Mutations in a minibinder against a GIY-YIG nuclease family protein

The surface that the binder covers is formed by strands near the target's N-terminus, an adjoining loop and strand, and a short stretch of helix. The target is a GIY-YIG nuclease family protein from the PVC group, possibly a single domain of it, and the binder has 64 residues. All structures and binding outcomes here come from computation, not experiment.

Target sequence: MGIRIGRWTFQGPYTSPDSLEDRPGVYAVLDSAASQYSLLDCGESATVKTRLEAHDRADCWARTARGRVVYAALYTPNLRAPDRREIEREIREQYSPPCGDR

Starting binder: MEVREYNISDKYTGRVFAEDGVFYYELVPRDGKGPRRRVNFIIPTDATDEDYREAFRRELRRLQ

Co-folded model of the target and the binder:
């Protein structure tokens, strides 16, 4: 399973965080509507699954989505947080997701 | 390098290509008039040709 976001291939999409792993990575929250995907939010975490299970922006995702909220992760076991934040920043610049600010 | 092309409309071709292992997407004027437009859509790796054409068509609408 894979989904291409920018220059990266993320694992997913999944309908639940239960399908994700608590590994370092970049996560993407997507709106799945009419065979199309758009980016709702993007971030990084040392523990992606836990981050998505209790995210403080989940209300934004639910309010903003026109379809189903789905999840994807790019696991980066060899990157530290600053490098993951650079990936997040590039994705946010490219897609301008409505949640999580700029 | 792998290149795929899709007929989007009478005026545009959608082009998928790889550069340094990174995949890119472009709308290319069929008559050669005007610039190629890099577009950014999100698509599953198991997407069909129809999914690509629809994704390109959606991006073309956004640019017009």
């Amino acid at each position: 399973m894979g989904i291409r976001i920018g220059r990266w291939t993320f694992q997913g999409p999944y309908t639940s965080p239960d399908s994700l792993e608590d590994r370092p990575g970049v996560y993407a929250v997507l709106d799945s509507a009419a065979s199309q995907y758009s980016l709702l939010d993007c971030g990084e975490s040392a523990t992606v699954k836990t981050r998505l299970e209790a995210h403080d922006r989940a209300d934004c995702w639910a309010r903003t989505a026109r379809g189903r909220v789905v999840y994807a992760a790019l696991y980066t076991p060899n990157l530290r947080a600053p490098d993951r934040r650079e990936i997040e920043r590039e994705i946010r610049e490219q897609y301008s997701p409505p949640c999580g600010d700029r | 390098m792998e290149v795929r092309e899709y007929n989007i409309s009478d005026k545009y071709t959608g082009r998928v290509f790889a550069e340094d292992g990174v995949f890119y997407y472009e709308l290319v004027p069929r008559d050669g008039k005007g610039p190629r437009r890099r577009v950014n859509f999100i698509i599953p790796t198991d997407a069909t040709d129809e999914d690509y054409r629809e994704a390109f068509r959606r991006e073309l609408r956004r640019l017009q």

At the outset, the binder's loop from N40 to T45 lies along the target's strands and reaches its helical Q94 and Y95. The binder's third strand meets target R4 and R7, and its helix meets target Q36. Each trial mutates the parent sequence, meaning the best binder found up to that point.

The first trial makes I42->L, at a loop residue that rests against target I3, I5, Y37, S38, L39 and Y95. Predicted recognition of the target is intact, and the parent sequence stays. Leucine keeps these contacts except I3 and adds a backbone hydrogen bond with target Y37. This largely hydrophobic patch seems to accept either isomer.

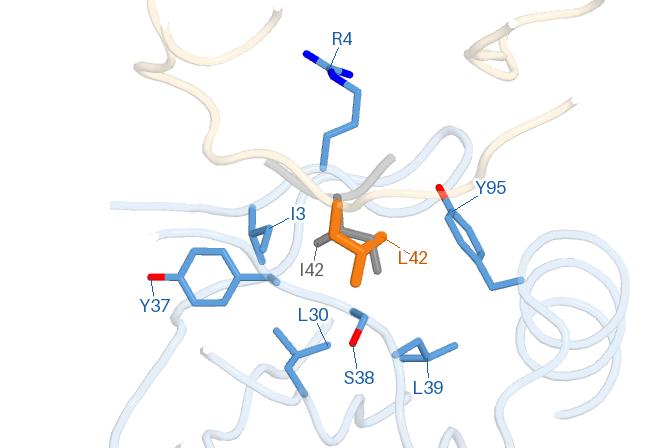
I42->L beside target I3, Y37, L39 and Y95, with the old side chain gray, the new one orange and target residues blue. Throughout, dashed lines are the polar contacts of just the one model drawn; some don't hold up in repeat predictions, and the text doesn't count them.

The next trial alters the same isoleucine, in the same patch, by I42->F. The binder's modelled grip loosens, and the mutation is dropped. No reliable bound arrangement emerges. A rigid aromatic ring may fit poorly where a branched aliphatic chain fits well.

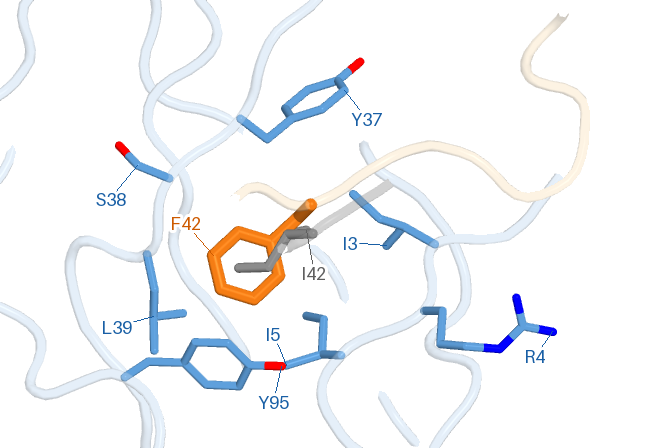
I42->F among target I3, I5, Y37, L39 and Y95.

V22->K and F23->Y come together in the third strand, where the valine touches target R7 and the phenylalanine target R4. The expectation is that binding is unchanged, so neither is kept. Both contacts persist, and K22 forms a salt bridge with target E90. An exposed ion pair may earn little more than it costs in lost hydration.

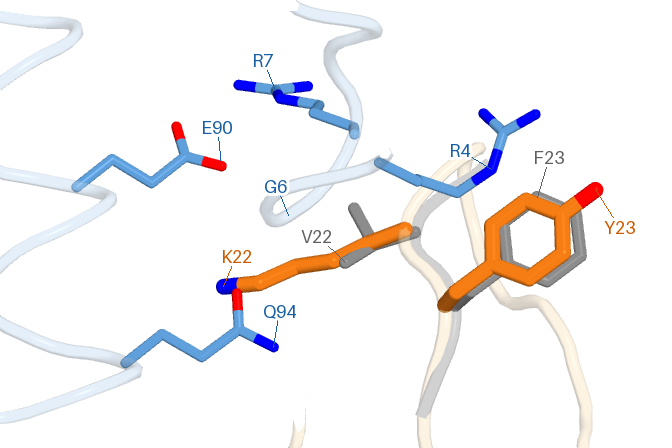
V22->K and F23->Y near target R4, R7 and E90, with the old binder laid onto the new pose.

I42->L is then paired with I43->L. Binder I42 occupies the hydrophobic patch, while I43 shares a backbone hydrogen bond with target R4. Predicted binding moves upward, and both mutations enter the parent sequence. L42 keeps all the isoleucine's contacts and bonds to the backbone of target Y37, while L43 trades the R4 bond for contact with target Q36. Binder D20, V22 and F23 gain contacts with target R7, G6 and Q94 respectively, although N40 and R58 give up some packing. Since I42->L alone is neutral, the gain appears to need L43, perhaps because the two leucines reseat the loop together.

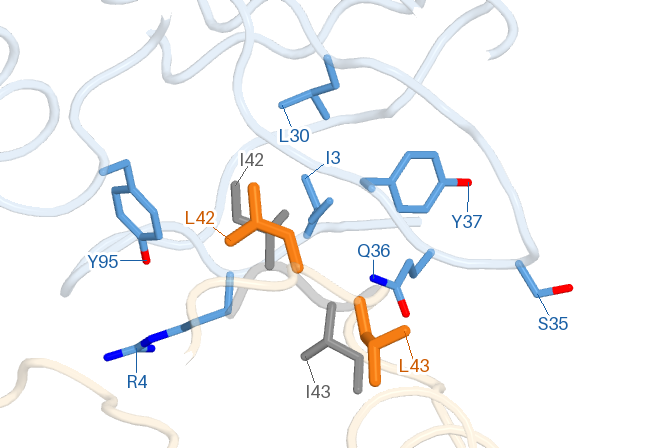
I42->L and I43->L beside target I3, R4, Q36, Y37 and Y95.

F41->Y changes a loop residue that only grazes target Q36 and Y37. After this mutation the binder is predicted to bind more loosely, and F41 stays. The tyrosine settles against target Q36, but binder L42 loses target S38 and binder R58 loses a hydrogen bond to Q36. Accommodating the hydroxyl may disturb the neighbouring contacts.

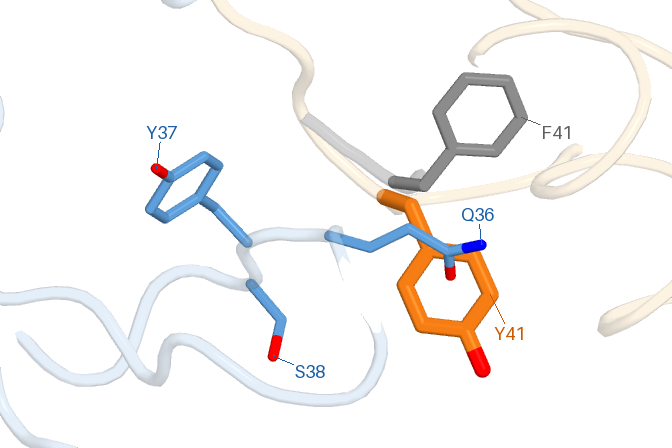
F41->Y near target Q36, Y37 and S38.

L42->V and P44->D alter the leucine in the hydrophobic patch and a proline lying against target Y37. The model indicates impaired binding, and the pair is discarded. V42 reaches target L30 but loses S38, L39 and Y95, while D44 forms a hydrogen bond to target Y37. Valine may be too short to span the patch, although the aspartate could equally be responsible.

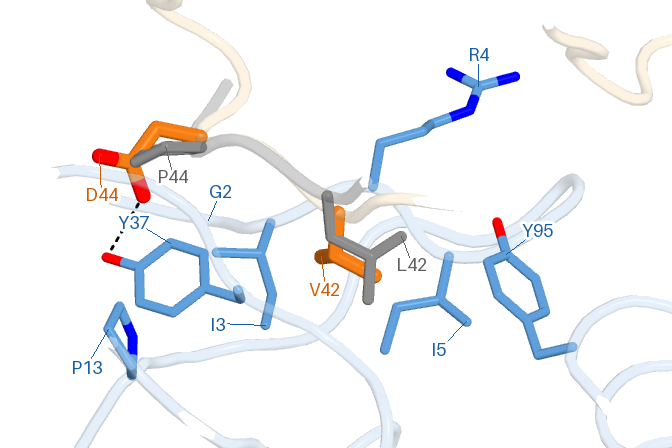
L42->V and P44->D with target I3, I5, Y37 and Y95.

V22->A shortens a strand residue that touches target G6 and R7. Predicted recognition is better in this variant, which becomes the parent sequence. Alanine keeps the G6 contact, binder Y24 now meets target Q94, and binder D20 loses its backbone bond to target R7. A smaller side chain plausibly lets the strand sit more comfortably against the target's loop.

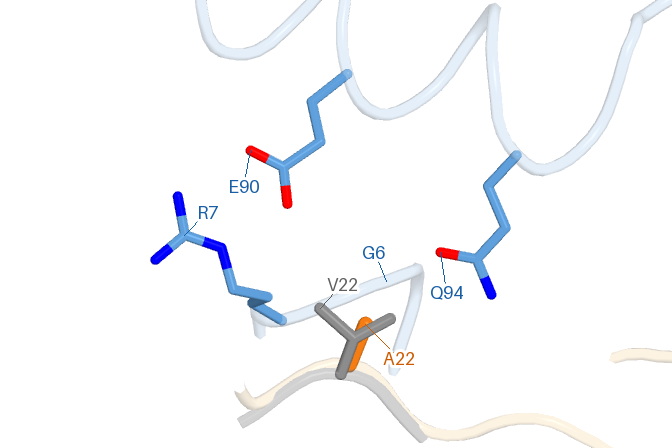
V22->A near target G6, R7, E90 and Q94.

The binder is next altered by F23->L and R58->E. F23 lies against target R4 and bonds through its backbone to target Q94, while the helical R58 touches target A34. The computed grip tightens, and both mutations are carried forward. L23 preserves the phenylalanine's contacts, E58 touches target Q36 as well as A34, and binder F41 and A55 also engage Q36. Reversing the charge may suit a surface bearing several arginines, but the two contributions cannot be separated.

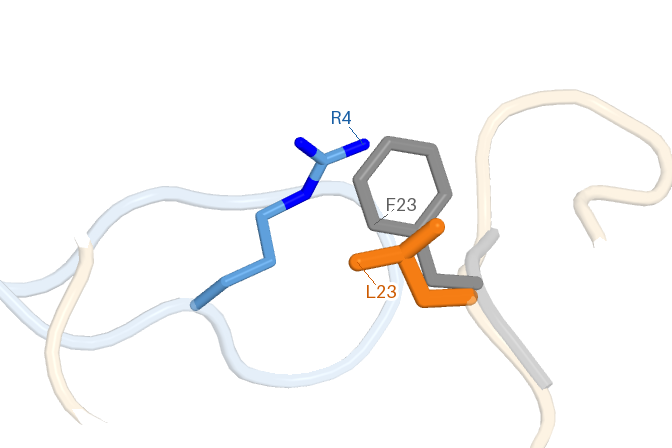
F23->L beside target R4.

E54->S changes a helix residue that only brushes target S35. Binding is expected to stay the same, and the parent sequence is retained. Serine is just as distant, which suggests that this position contributes little.

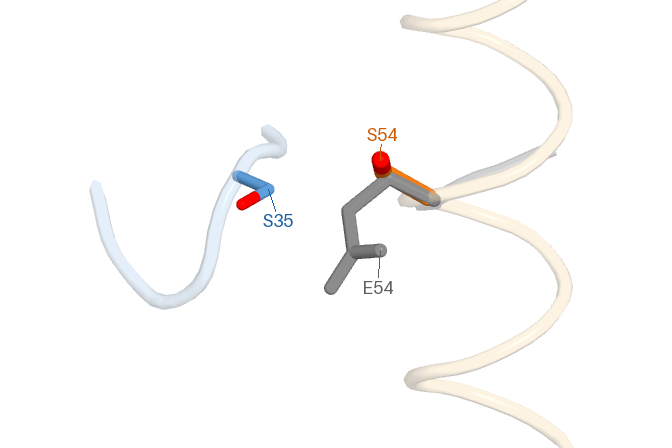
E54->S near target S35.

L42->W and T45->L both fall in the loop. L42 fills the hydrophobic patch, and T45 touches target G2 and I3, with backbone and side-chain hydrogen bonds to G2. Predicted binding moves sharply downward, and neither is kept. The model finds no dependable placement for the binder. Tryptophan may be too bulky, and leucine lacks the threonine's hydroxyl, so either mutation could be the cause.

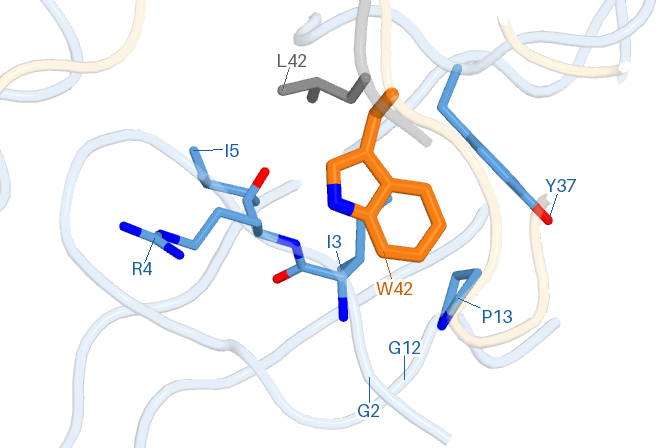
L42->W near target I3, I5 and Y37, with the variant laid onto the earlier design's pose.

N40->R replaces a loop residue resting on target Y95. Afterwards the binder is predicted to bind as before, so N40 remains. Arginine keeps the Y95 contact and adds a hydrogen bond to the backbone of target Q94. Either polar side chain seems able to serve here.

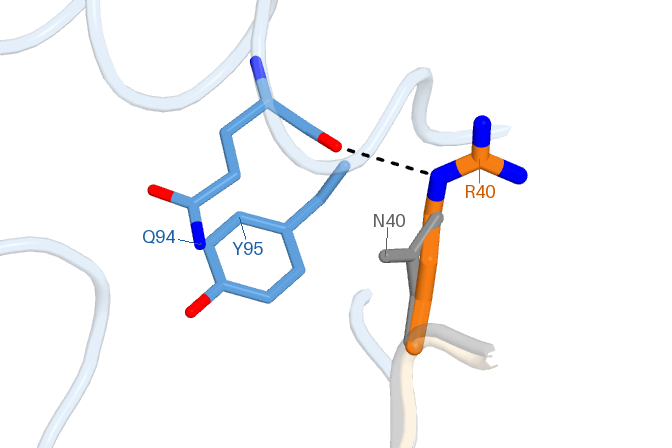
N40->R beside target Q94 and Y95.

A22->D places an acid where alanine lies against target G6 and R7. The model reports impaired binding, and alanine stays. Aspartate keeps both contacts and bonds to the backbone of target R7, while binder L42 loses target L39. The carboxylate may be costly to shield from water, or repelled by target E90, which the lysine tried here could reach.

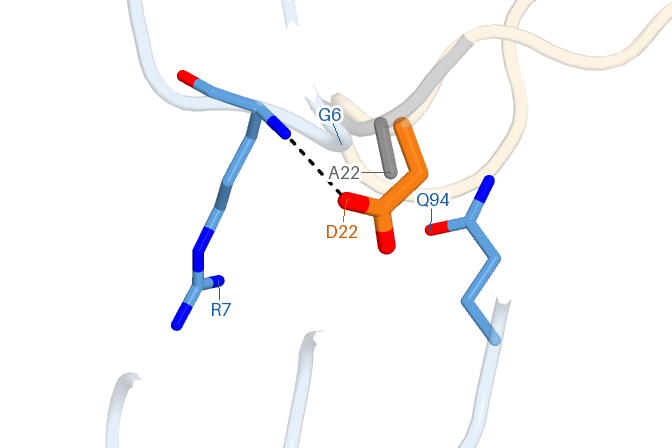
A22->D near target G6, R7 and Q94.

P44->E and E59->S change the proline on target Y37 and a helix glutamate that forms a hydrogen bond to target Q36. Recognition is predicted to be intact, and the parent sequence is unchanged. E44 bonds to target Y37 and reaches P13, whereas S59 scarcely meets Q36. A gain and a loss may cancel, or both may be minor.

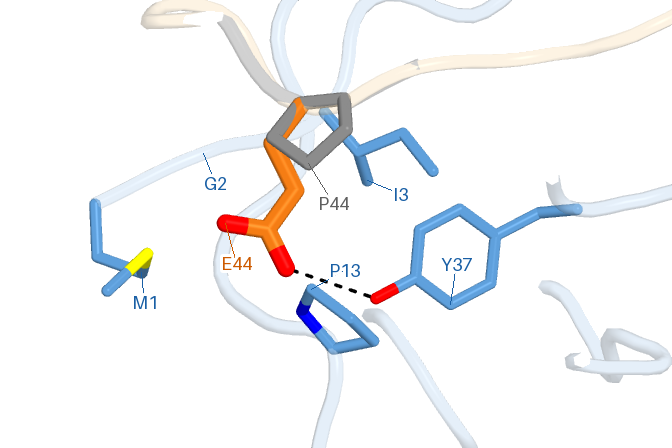
P44->E near target I3, P13 and Y37.

The same proline, still against target Y37, is altered by P44->Y. The modelled grip loosens, and proline is retained. Tyrosine touches target M1, P13 and Y37 and forms a hydrogen bond to Y37, so the new contacts do not explain the decline. Possibly the ring is awkward to fit where the more flexible glutamate adapts.

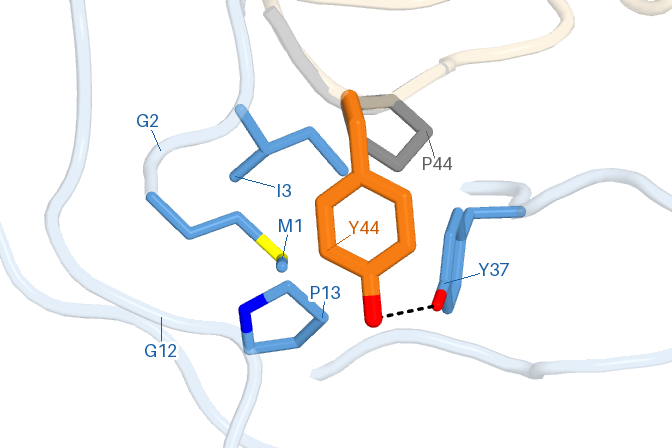
P44->Y among target M1, I3, P13 and Y37.

Y25->K changes a third-strand residue with no persistent contact with the target. The prediction is that binding strengthens, and K25 joins the parent sequence. Lysine also stays clear of the target. Elsewhere, binder L23 gains a backbone hydrogen bond with target G6, and binder N40 bonds to the backbone of target Q94. Binder L42 loses target S38 and L39, and binder E59 its bond to target Q36. The benefit is presumably indirect, perhaps arising from a shift in how the strand sits.

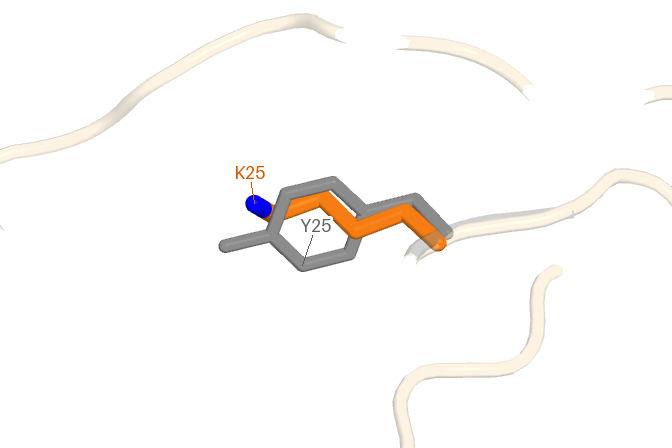
Y25->K on the binder, with no target residue near enough to be drawn.

L42->Y replaces the leucine that now touches target I3, I5, Y37 and Y95 and pairs with the backbone of Y37. Predicted binding falls steeply, and leucine stays. Tyrosine keeps those contacts and adds target S38 and L39, but binder L23 loses its hydrogen bonds to target G6 and Q94, and binder N40 its bond to Q94. The ring may prop the partners apart, consistent with the other aromatics tried here.

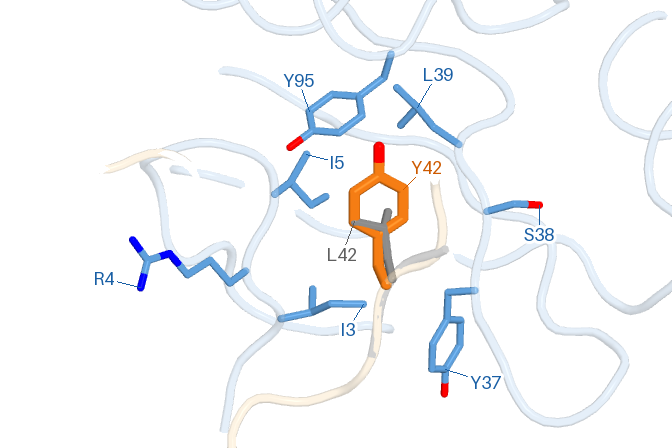
L42->Y among target I3, I5, Y37, L39 and Y95.

N40->G removes the side chain that rests on target Y95 and bonds to the backbone of target Q94. The binder is then expected to bind far more loosely, and the mutation is rejected. No credible bound structure results. Glycine cannot supply the contacts that asparagine and arginine make, and it may also leave the loop too flexible.

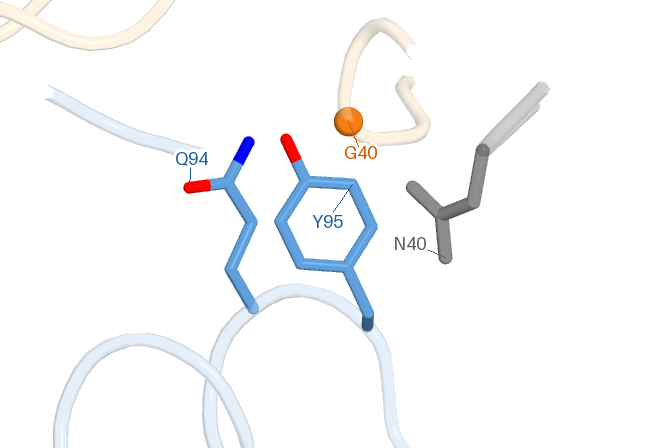
N40->G near target Q94 and Y95, with the variant laid onto the earlier design's pose.

D20->Q and L23->A change a loop residue at the fringe of target R7 and a strand residue that touches target R4, with backbone bonds to target G6 and Q94. The model gives unaltered binding, and neither is adopted. Q20 remains marginal, and A23 preserves the leucine's contacts. Position 23 therefore seems to act mainly through its backbone.

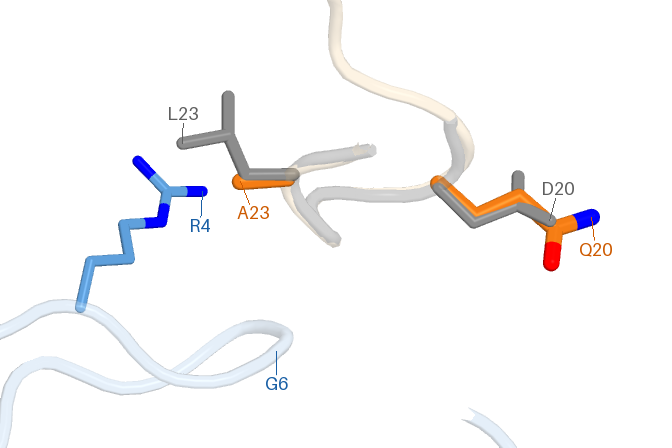
L23->A and D20->Q near target R4 and G6.

The best design overall carries V22->A, F23->L, Y25->K, I42->L, I43->L and R58->E. It is predicted to bind far better than the starting binder, and its interface is modelled with confidence.

Final binder: MEVREYNISDKYTGRVFAEDGALYKELVPRDGKGPRRRVNFLLPTDATDEDYREAFREELRRLQ

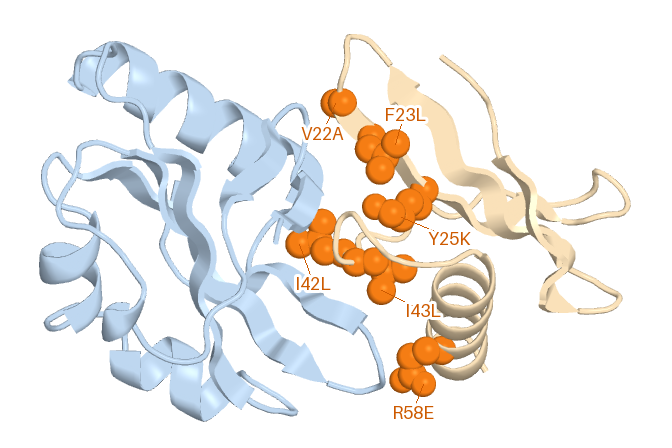
The final complex, with the target pale blue, the binder pale orange and side chains that differ from the start as orange spheres.

The predictions favor a binder that lays a loop along the target's strands and secures it with backbone hydrogen bonds. Binder position 42 wants a medium aliphatic side chain, leucine or isoleucine, against target I3, I5, Y37 and Y95, and every variant with an aromatic there fares worse. Position 40 wants a polar side chain that reaches target Q94 and Y95, and glycine is to be avoided. Leucine at 43 is favored alongside L42, and phenylalanine is preferred to tyrosine at 41. Proline serves at 44, where tyrosine does not. T45 holds target G2, although its importance is never tested alone.

In the binder's third strand, the predictions favor alanine over valine or aspartate at 22, and lysine over tyrosine at 25. Position 23 tolerates several side chains while its backbone engages target G6 and Q94. On the binder's helix, E58 belongs to a favorable pair of mutations, and position 54 appears to matter little. Across the interface, the models favor side chains that leave the existing hydrogen bonds undisturbed over larger ones that merely touch more of the target.